# Shaping an antibody interface on exodeoxyribonuclease 7 small subunit

The target was the exodeoxyribonuclease 7 small subunit from Cardiobacterium.

Target sequence: MTYEQQLQQLETLIKQLENGDLSLDQTLAAYEQGVALIRACQQQLEQAEQRIQLLAHDANGEETLVPFADPGDGQP

Starting antibody Fv, numbered sequentially along each chain: VH: EVQLVESGGGLVQPGGSLRLSCAASGFTISDYYIHWVRKAPGKGLEWVARIRTDEDSIRYADSVKGRFTISADTSKNTAYLQMNSLRAEDTAVYYCSRDADPGTFYLAYWGQGTLVTVSS VL: DIQMTQSPSSLSASVGDRVTITCRASQDVYSFLAWYQEKPGKAPKLLIYSASSLQSGVPSRFSGSRSGTDFTLTISSLQPEDFATYYCQQSYLGLLTFGQGTKVEIK

Modelled complex:
Amino acid sequence: MTYEQQLQQLETLIKQLENGDLSLDQTLAAYEQGVALIRACQQQLEQAEQRIQLLAHDANGEETLVPFADPGDGQP
Amino acid sequence: EVQLVESGGGLVQPGGSLRLSCAASGFTISDYYIHWVRKAPGKGLEWVARIRTDEDSIRYADSVKGRFTISADTSKNTAYLQMNSLRAEDTAVYYCSRDADPGTFYLAYWGQGTLVTVSS
Amino acid sequence: DIQMTQSPSSLSASVGDRVTITCRASQDVYSFLAWYQEKPGKAPKLLIYSASSLQSGVPSRFSGSRSGTDFTLTISSLQPEDFATYYCQQSYLGLLTFGQGTKVEIK
């Protein structure tokens, strides 16, 4: 799932939570789903930052190339 | 390697009880939602229940509320489905599954299934 | 409760055909939709998530799309291993509902 897709799904859930039309069970389930999307977005940002650091390191020629440890977020 | 292994299926009479187990490996069960999904003969997939112990989160499908109880033992890295007051329509292959990332509810990992037959 | 209605319930096709399966939600589920493949005696396999995203390891001949509450799984050129039953599944608001399935048979 792309970062943009995760963010769009998160925005959808936030709007539903703000509307106040959900039952307690639906609210808890939507909240849990929203937290998962937040964590997924954070992981993608961290992976992007790490990739930028690897590219900057390689461009300077002074540091060893470090393989990116995590596969894509769509790989289990 | 993520793996899920179901066990405990069998033949049981209507009104009886059965407990299914889902042994997980390659991940810590408390970090994820564990789902039960069933497939009855001649029918499609039906989601049954889910649990995540870190969030104290449990939900059931309406068709099984009050009869089925999902639980987990984090020390054994195993989830359970206690099925009581079984009916003929509960006959199915029962799968345990894990979502790809916690709370996305895209079921990326599945066990092999265990058959539950409810008949006289 | 959100109902997912698949069509057709079954179809016959030849290797190389373009196959289209549709799934309609009874209310808006946005992009909270996945597609699964099931073969006899085997567990379901996730193909598509988030309506249109291809799961890792799934061939690129599979694609998903959304138009409002209508979702489509397309197999661009059917292969012998694609004869199976396909299910859509919505997860909007953390509730999981499967469609009734579409069986794809060899002609």
């Amino acid at each position: 799932m792309t970062y943009e897709q995760q963010l769009q799904q998160l925005e959808t859930l936030i709007k539903q939570l703000e509307n106040g039309d959900l039952s307690l069970d639906q609210t808890l389930a939507a909240y849990e789903q929203g937290v998962a999307l937040i964590r997924a977005c954070q992981q993608q940002l961290e992976q992007a930052e790490q990739r930028i650091q690897l590219l900057a390191h390689d461009a300077n020629g002074e540091e060893t190339l470090v393989p990116f440890a995590d596969p894509g977020d769509g790989q289990p | 390697e993520v793996q899920l292994v179901e066990s405990g299926g069998g033949l049981v009479q209507p009104g009886g009880s059965l407990r299914l187990s889902c042994a997980a490996s390659g991940f810590t069960i408390s970090d994820y939602y564990i789902h039960w999904v069933r497939k009855a003969p001649g029918k499609g997939l039906e989601w049954v229940a889910r649990i995540r112990t870190d969030e104290d989160s449990i939900r059931y499908a309406d068709s099984v509320k009050g009869r089925f109880t999902i639980s987990a033992d984090t020390s054994k890295n195993t989830a359970y489905l206690q099925m009581n007051s079984l009916r003929a329509e509960d006959t199915a292959v029962y799968y345990c599954s894990r979502d790809a990332d916690p709370g996305t509810f895209y079921l990326a990992y599945w066990g092999q299934g265990t058959l539950v037959t409810v008949s006289s | 409760d959100i109902q997912m209605t698949q069509s057709p319930s079954s179809l016959s096709a030849s290797v190389g055909d373009r196959v289209t399966i549709t799934c309609r939600a009874s209310q808006d589920v946005y992009s909270f939709l996945a597609w699964y493949q099931e073969k006899p005696g085997k567990a379901p396999k996730l193909l598509i998530y988030s309506a249109s995203s291809l799961q890792s390891g799934v061939p690129s001949r599979f694609s998903g799309s959304r138009s409002g509450t209508d979702f489509t799984l397309t197999i661009s050129s059917l292969q012998p291993e694609d004869f199976a039953t396909y299910y859509c599944q919505q997860s909007y608001l953390g509730l999981l509902t499967f469609g009734q399935g579409t069986k794809v048979e060899i002609k």

All structures were computed, and every outcome came from comparing predicted interfaces rather than from measurement.

## CDR-L3, CDR-H2 and the light-chain polar contacts

The first candidate made the light-chain substitution L95F in CDR-L3, where Leu95 had no steady target contact. It ranked level with the starting design, which remained the reference, meaning the best design so far. Phe95 lay against target Asp25, Gln26 and Ala29, but added contact alone brought no advantage.

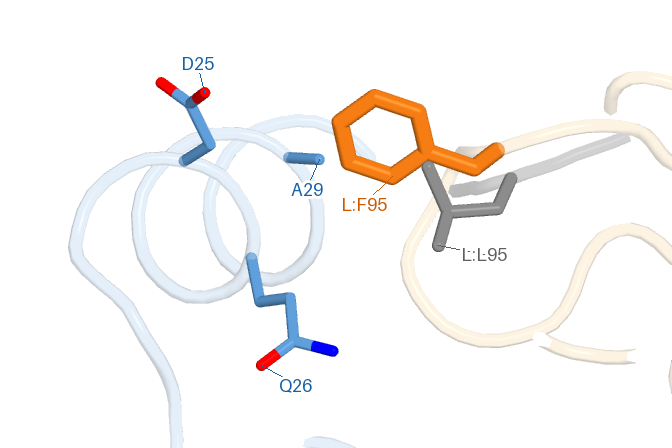
Light-chain L95F, with the old side chain gray, the new one orange, and target Asp25, Gln26 and Ala29 blue. Throughout, dashed lines are the polar contacts of just the one model drawn; only those that persist from model to model count as bonds in the text.

The next candidate combined heavy-chain R59I and P102V with light-chain S31R. Arg59 had hydrogen-bonded to the target's Asp25 backbone and touched Ala29, Pro102 had grazed target Ala36, and Ser31 had hydrogen-bonded to target Gln9. It ranked far worse. No reliable pose emerged, so lost hydrogen bonds were only a possible cause.

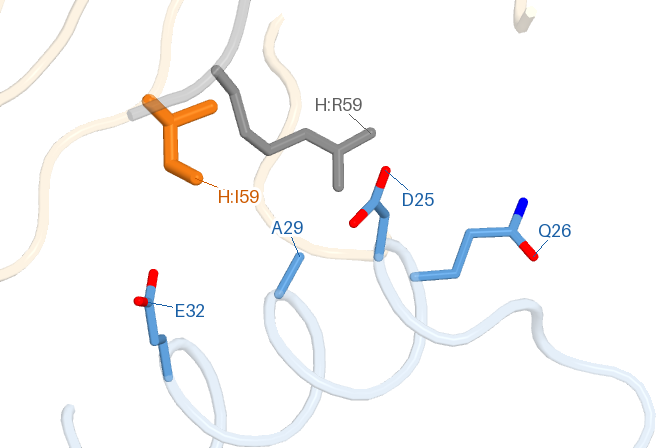
Heavy-chain R59I near target Asp25, Ala29 and Glu32.

Light-chain S50Q lengthened a CDR-L2 residue that had hydrogen-bonded to target Gln9. The ranking hardly moved. Gln50 bonded to target Gln5 instead, apparently an even trade, although heavy-chain Arg59 also gained a salt bridge to target Glu32.

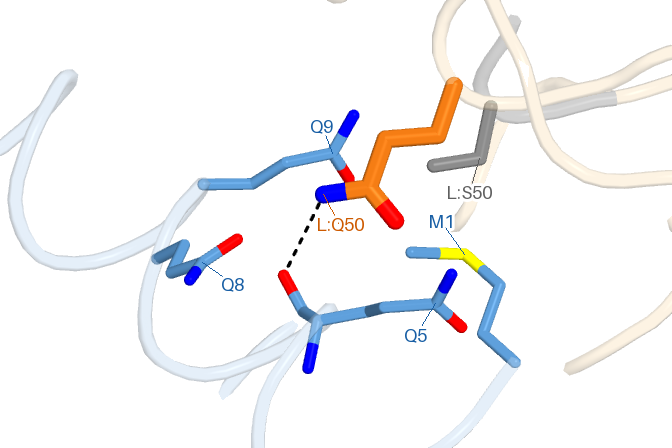
Light-chain S50Q beside target Gln5 and Gln9.

Heavy-chain R59Y was tried with light-chain F32I and S53E. Arg59 had met target Asp25 and Ala29, Phe32 had covered target Gln9, Thr12, Leu13 and Gln33, and Ser53 had hydrogen-bonded to target Gln5. The candidate came out far behind in the prediction, without a dependable pose. Losing the broad aromatic face may have mattered, but no substitution was isolated.

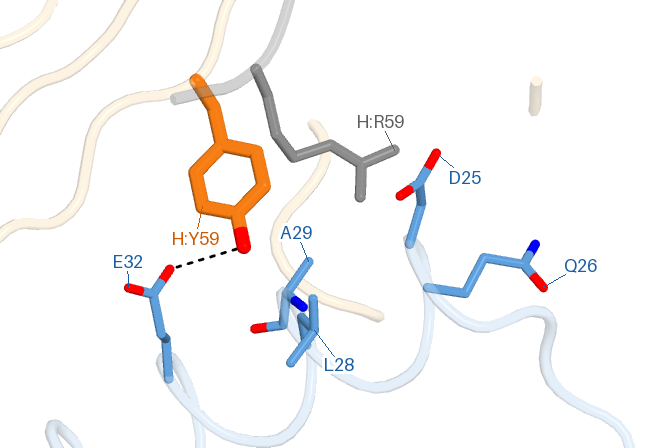
Heavy-chain R59Y facing target Asp25, Ala29 and Glu32.

Light-chain L95F returned alongside heavy-chain R52Y in CDR-H2; neither original residue had touched the target consistently. The modelled interface improved, and both substitutions entered the reference. Tyr52 hydrogen-bonded to target Arg39, and Phe95 rested on target Ala29. Heavy-chain Arg59 gained a salt bridge to target Glu32, and heavy-chain Gly103 a backbone hydrogen bond to target Gln33. Since L95F alone had been neutral, R52Y probably made the difference, alone or in partnership, perhaps by replacing a positive charge near the target's arginine with a hydrogen-bond acceptor.

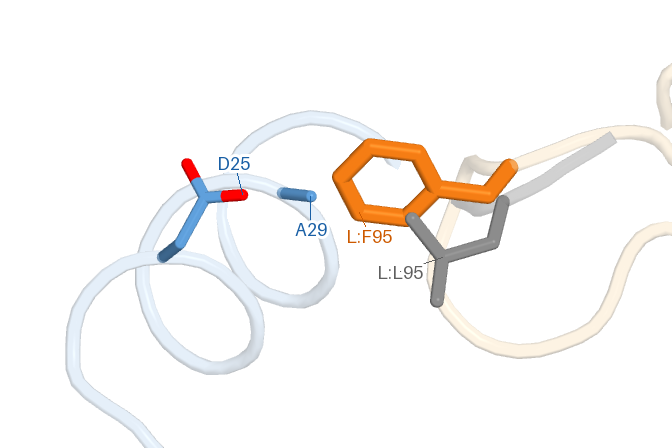
Light-chain L95F next to target Asp25 and Ala29.

## The target surface around Gln33 and Ala36

Heavy-chain F105S in CDR-H3 came with light-chain Y30D and S53Q. Phe105 had leaned on target Gln33, Tyr30 had contacted target Thr12 and Gln16, and Ser53 had bonded to target Gln5. This candidate ranked far worse and could not be placed with confidence. Removing two aromatic rings together plausibly cost too much packing surface.

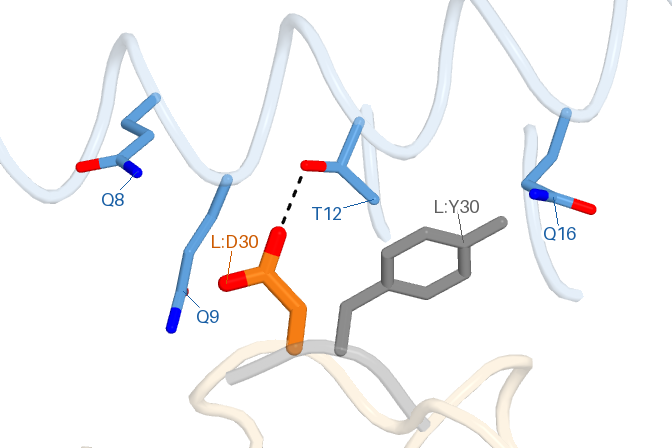
Light-chain Y30D near target Thr12 and Gln16.

Another candidate joined heavy-chain S57N to light-chain S31Q and L93M. Ser57 had touched target Glu32, Ser31 had brushed target Gln9, and Leu93 had met target Leu22, Gln26, Ala30 and Gln33. The modelled interface deteriorated. Asn57 and Met93 kept the old contacts, and Gln31 added a hydrogen bond to target Thr12, so the contacts did not explain the decline.

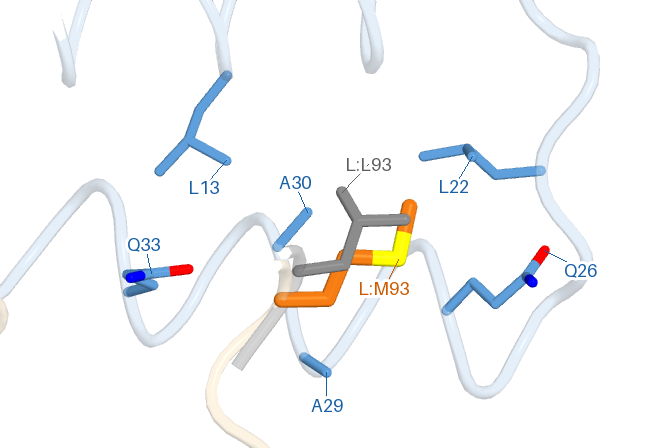
Light-chain L93M among target Leu22, Gln26, Ala30 and Gln33.

Heavy-chain Y33F removed the hydroxyl from a CDR-H1 ring that had only skimmed target Glu32 and Ala36. It came out ahead and became the reference. Phe33 and heavy-chain Tyr52 now packed against target Ala36, heavy-chain Asp54 formed a salt bridge with target Arg39, and heavy-chain Glu55 reached target Val35. A nonpolar ring probably suited the alanine's methyl group better and let the neighbouring loop settle closer.

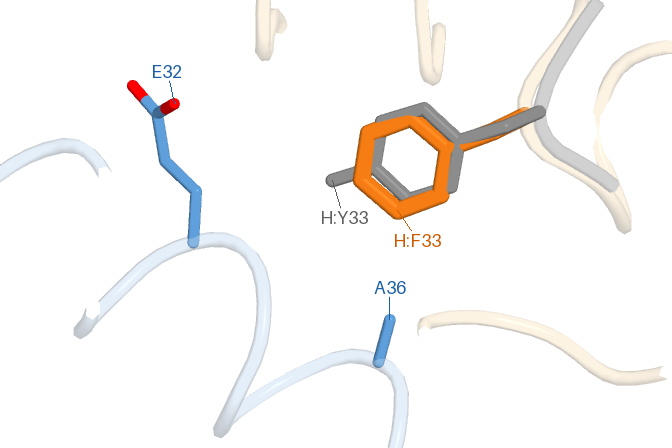
Heavy-chain Y33F beside target Glu32 and Ala36.

Light-chain L93F and G94R altered adjacent CDR-L3 positions. Leu93 had contacted target Gln16, Leu22 and Ala30, while the Gly94 backbone had hydrogen-bonded to target Gln33. The pair fell far behind the reference. There was no trustworthy pose to inspect, though two larger side chains may have crowded the loop.

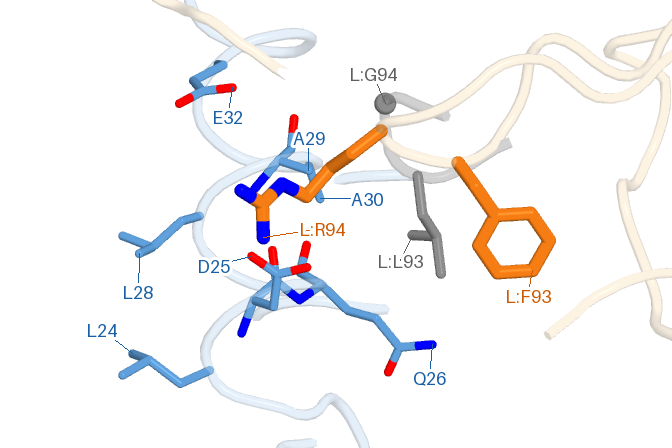
Light-chain L93F and G94R laid onto the earlier pose, near target Gln26, Ala29 and Ala30.

Heavy-chain S57L and T104S were combined with light-chain Y30N. Ser57 had rested on target Glu32 and Thr104 on target Met1, while Tyr30 had touched target Thr12 and hydrogen-bonded to Gln16. The candidate ranked better, and all three substitutions were carried forward. Leu57 extended to target Val35, and Ser104 kept target Met1 while adding a backbone hydrogen bond to target Gln9. Asn30 made only glancing contact, and light-chain Tyr92 let go of target Gln16. The nonpolar packing and new hydrogen bond may have outweighed these losses, but the credit could not be divided.

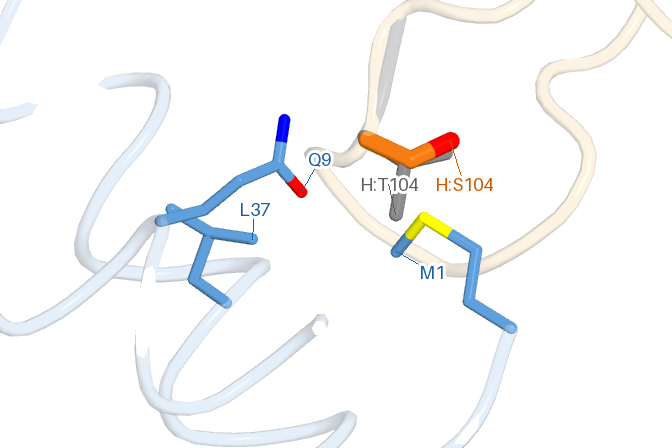
Heavy-chain T104S with target Met1, Gln9 and Leu37.

## Contacts with target Met1 and Arg39

Heavy-chain D101Y in CDR-H3 was paired with light-chain S50T. Asp101 had hydrogen-bonded to the target's Met1 backbone and Gln6; Ser50 had just reached target Met1 and Gln5. The prediction was essentially a tie, and the reference stayed. Tyr101 spread over target Met1, Gln6, Leu37 and Ala40 and bonded to Gln9, perhaps only compensating for the aspartate's lost hydrogen bonds.

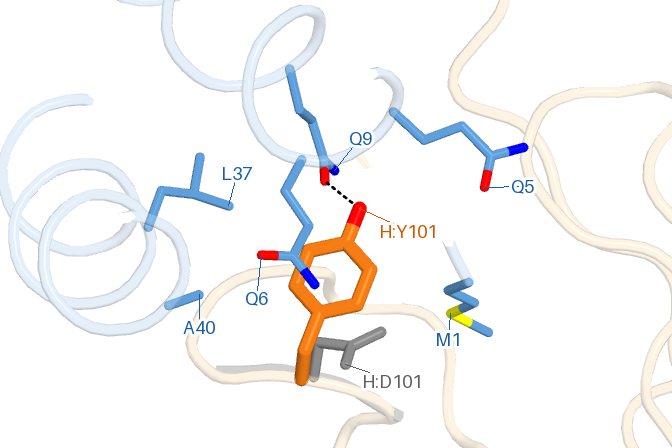
Heavy-chain D101Y among target Met1, Gln6, Gln9, Leu37 and Ala40.

Next came heavy-chain Y52F and D54N with light-chain L93F. Tyr52 and Asp54 had held target Arg39 through a hydrogen bond and a salt bridge, and Leu93 had lain against target Leu13, Gln16 and Ala30. The candidate ranked worse. Phe52 retained only target Ala36, Asn54 scarcely met target Arg39, and Phe93 shifted to target Leu22 and Gln26. Depriving the arginine of both hydroxyl and negative charge was a likely cause, though L93F could have contributed.

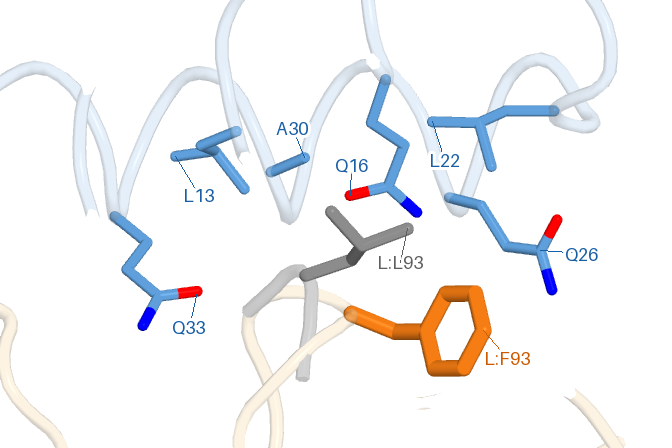
Light-chain L93F near target Leu13, Gln16, Leu22 and Gln26.

Heavy-chain Y106E accompanied light-chain N30G and S91T. Tyr106 had packed against target Met1, Asn30 had grazed target Gln8 and Thr12, and Ser91 had brushed target Gln9 and Gln33. The modelled interface deteriorated. Thr91 gained a backbone hydrogen bond to target Gln33, but Gly30 made no lasting contact, Glu106 hardly reached target Met1, and light-chain Tyr49 lost that methionine too. A carboxylate probably suited its nonpolar side chain less well than a ring.

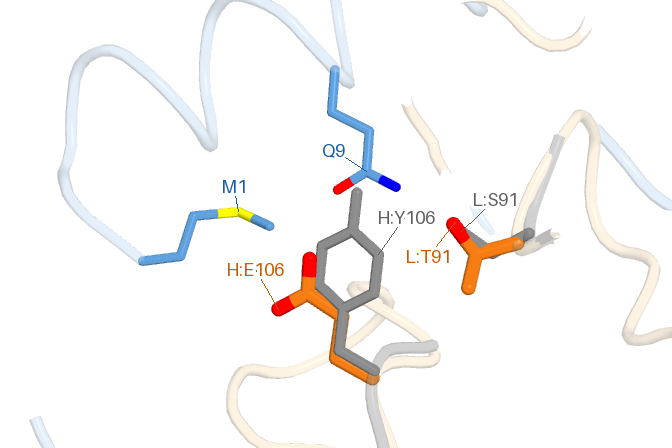
Light-chain S91T and heavy-chain Y106E with target Met1 and Gln9.

## The target helix around Ala29, and the CDR-L2 edge

Light-chain G94H placed a side chain where glycine had bonded to target Gln33 through its backbone. It came out behind in the prediction. His94 touched target Leu13, Ala29 and Ala30 and hydrogen-bonded to Gln16 and Gln33. However, heavy-chain Arg50 lost its salt bridge to target Glu32, heavy-chain Tyr52 lost target Val35, and light-chain Leu93 lost target Leu13. The added bulk seemed to win local contacts at the expense of the wider fit.

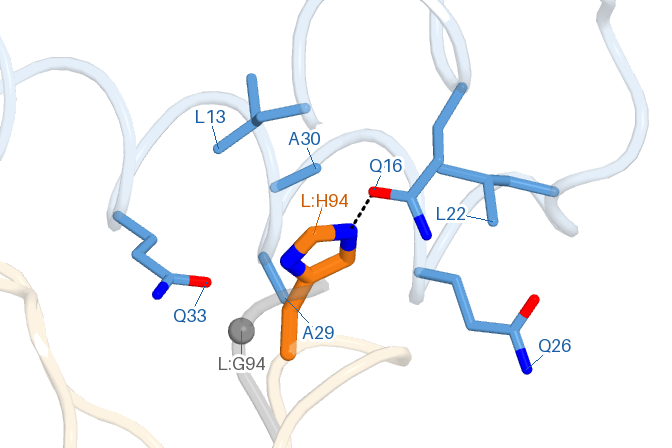
Light-chain G94H among target Leu13, Gln16, Ala29, Ala30 and Gln33.

Heavy-chain R59K was tested with light-chain S31N and G94E. Arg59 had formed salt bridges with target Asp25 and Glu32, Ser31 had skimmed target Gln8, and Gly94 had bonded to target Gln33. The result ranked far worse, and its pose was uncertain. Lysine may have bridged two carboxylates less readily than arginine, and glutamate may have crowded the glycine site.

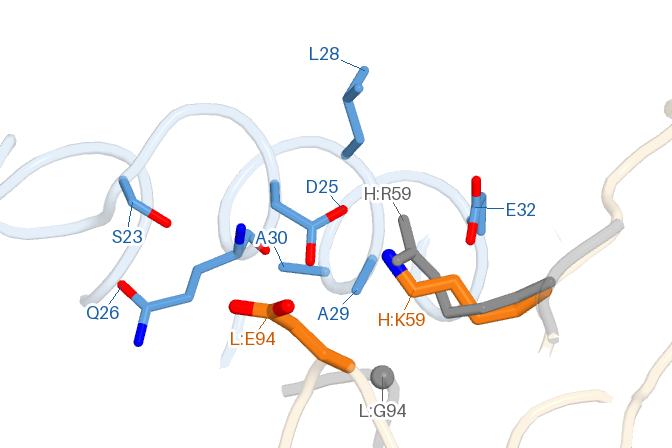
Light-chain G94E and heavy-chain R59K laid onto the earlier pose, near target Asp25, Ala29 and Glu32.

Light-chain Y49F and S50E changed a framework tyrosine lying on target Met1 and a serine in faint contact with target Met1 and Gln5. The candidate ranked about the same and was not kept. Phe49 preserved the methionine contact, suggesting that the hydroxyl was dispensable, while Glu50 rested on target Gln5.

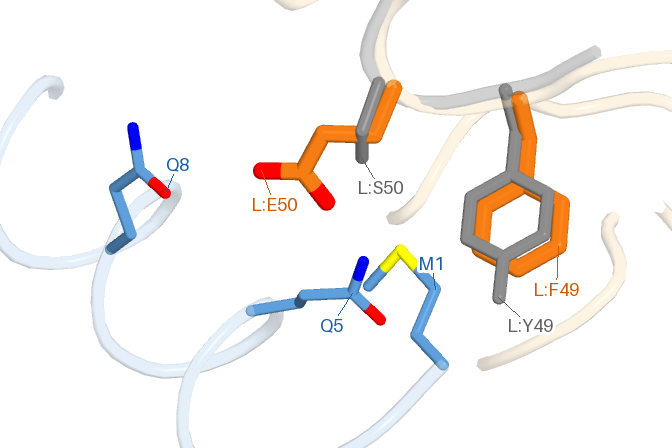
Light-chain Y49F and S50E beside target Met1, Gln5 and Gln8.

Heavy-chain Y52A and R59W were joined by light-chain G94I. Tyr52 had engaged target Val35, Ala36 and Arg39, Arg59 had bridged target Asp25 and Glu32, and Gly94 had bonded to target Gln33. The modelled interface deteriorated sharply. Ala52 touched target Glu32, while Trp59 and Ile94 both packed around target Gln26 and Ala29. Heavy-chain Glu55 and Leu57 lost target Val35. The new packing apparently could not replace the former salt bridges and hydrogen bonds.

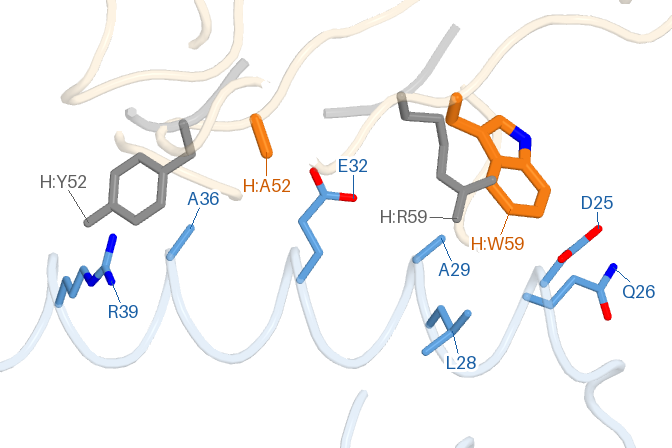
Heavy-chain R59W and Y52A with target Asp25, Glu32, Ala36 and Arg39.

## The whole interface

The best design carried heavy-chain Y33F, R52Y, S57L and T104S with light-chain Y30N and L95F. It ranked far better than the start, and its interface was predicted with moderate confidence.

Final sequence: VH: EVQLVESGGGLVQPGGSLRLSCAASGFTISDYFIHWVRKAPGKGLEWVARIYTDEDLIRYADSVKGRFTISADTSKNTAYLQMNSLRAEDTAVYYCSRDADPGSFYLAYWGQGTLVTVSS VL: DIQMTQSPSSLSASVGDRVTITCRASQDVNSFLAWYQEKPGKAPKLLIYSASSLQSGVPSRFSGSRSGTDFTLTISSLQPEDFATYYCQQSYLGFLTFGQGTKVEIK

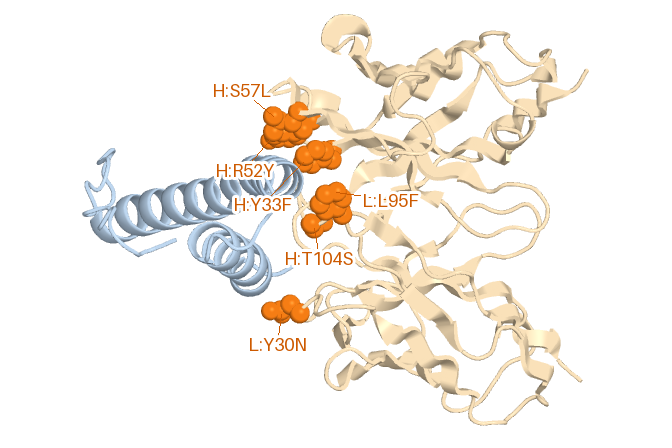
The final complex, with the target pale blue, the binder pale orange, and side chains that differ from the start as orange spheres.

The predictions favored nonpolar packing flanked by complementary charges. Heavy-chain Phe33, Tyr52 and Leu57 covered the target's Val35 and Ala36 patch. On one side, heavy-chain Asp54 and the Tyr52 hydroxyl met target Arg39; on the other, heavy-chain Arg50 paired with target Glu32, and heavy-chain Arg59 with both Glu32 and Asp25.

Target Met1 appeared to suit aromatic neighbours at heavy-chain 106 and light-chain 49. Target Gln33 took backbone hydrogen bonds from heavy-chain Gly103 and light-chain Gly94, with heavy-chain Phe105 against it. Light-chain Phe32, Leu93 and Phe95 supplied further nonpolar surface, while light-chain 50 tolerated several polar residues.

The predictions argued against adding a bulky side chain at light-chain 94. Every candidate that replaced heavy-chain Arg59, heavy-chain Tyr52 or light-chain Leu93 also fell behind, though always with other substitutions present. Overall, they favored close packing that left the salt bridges and backbone hydrogen bonds intact.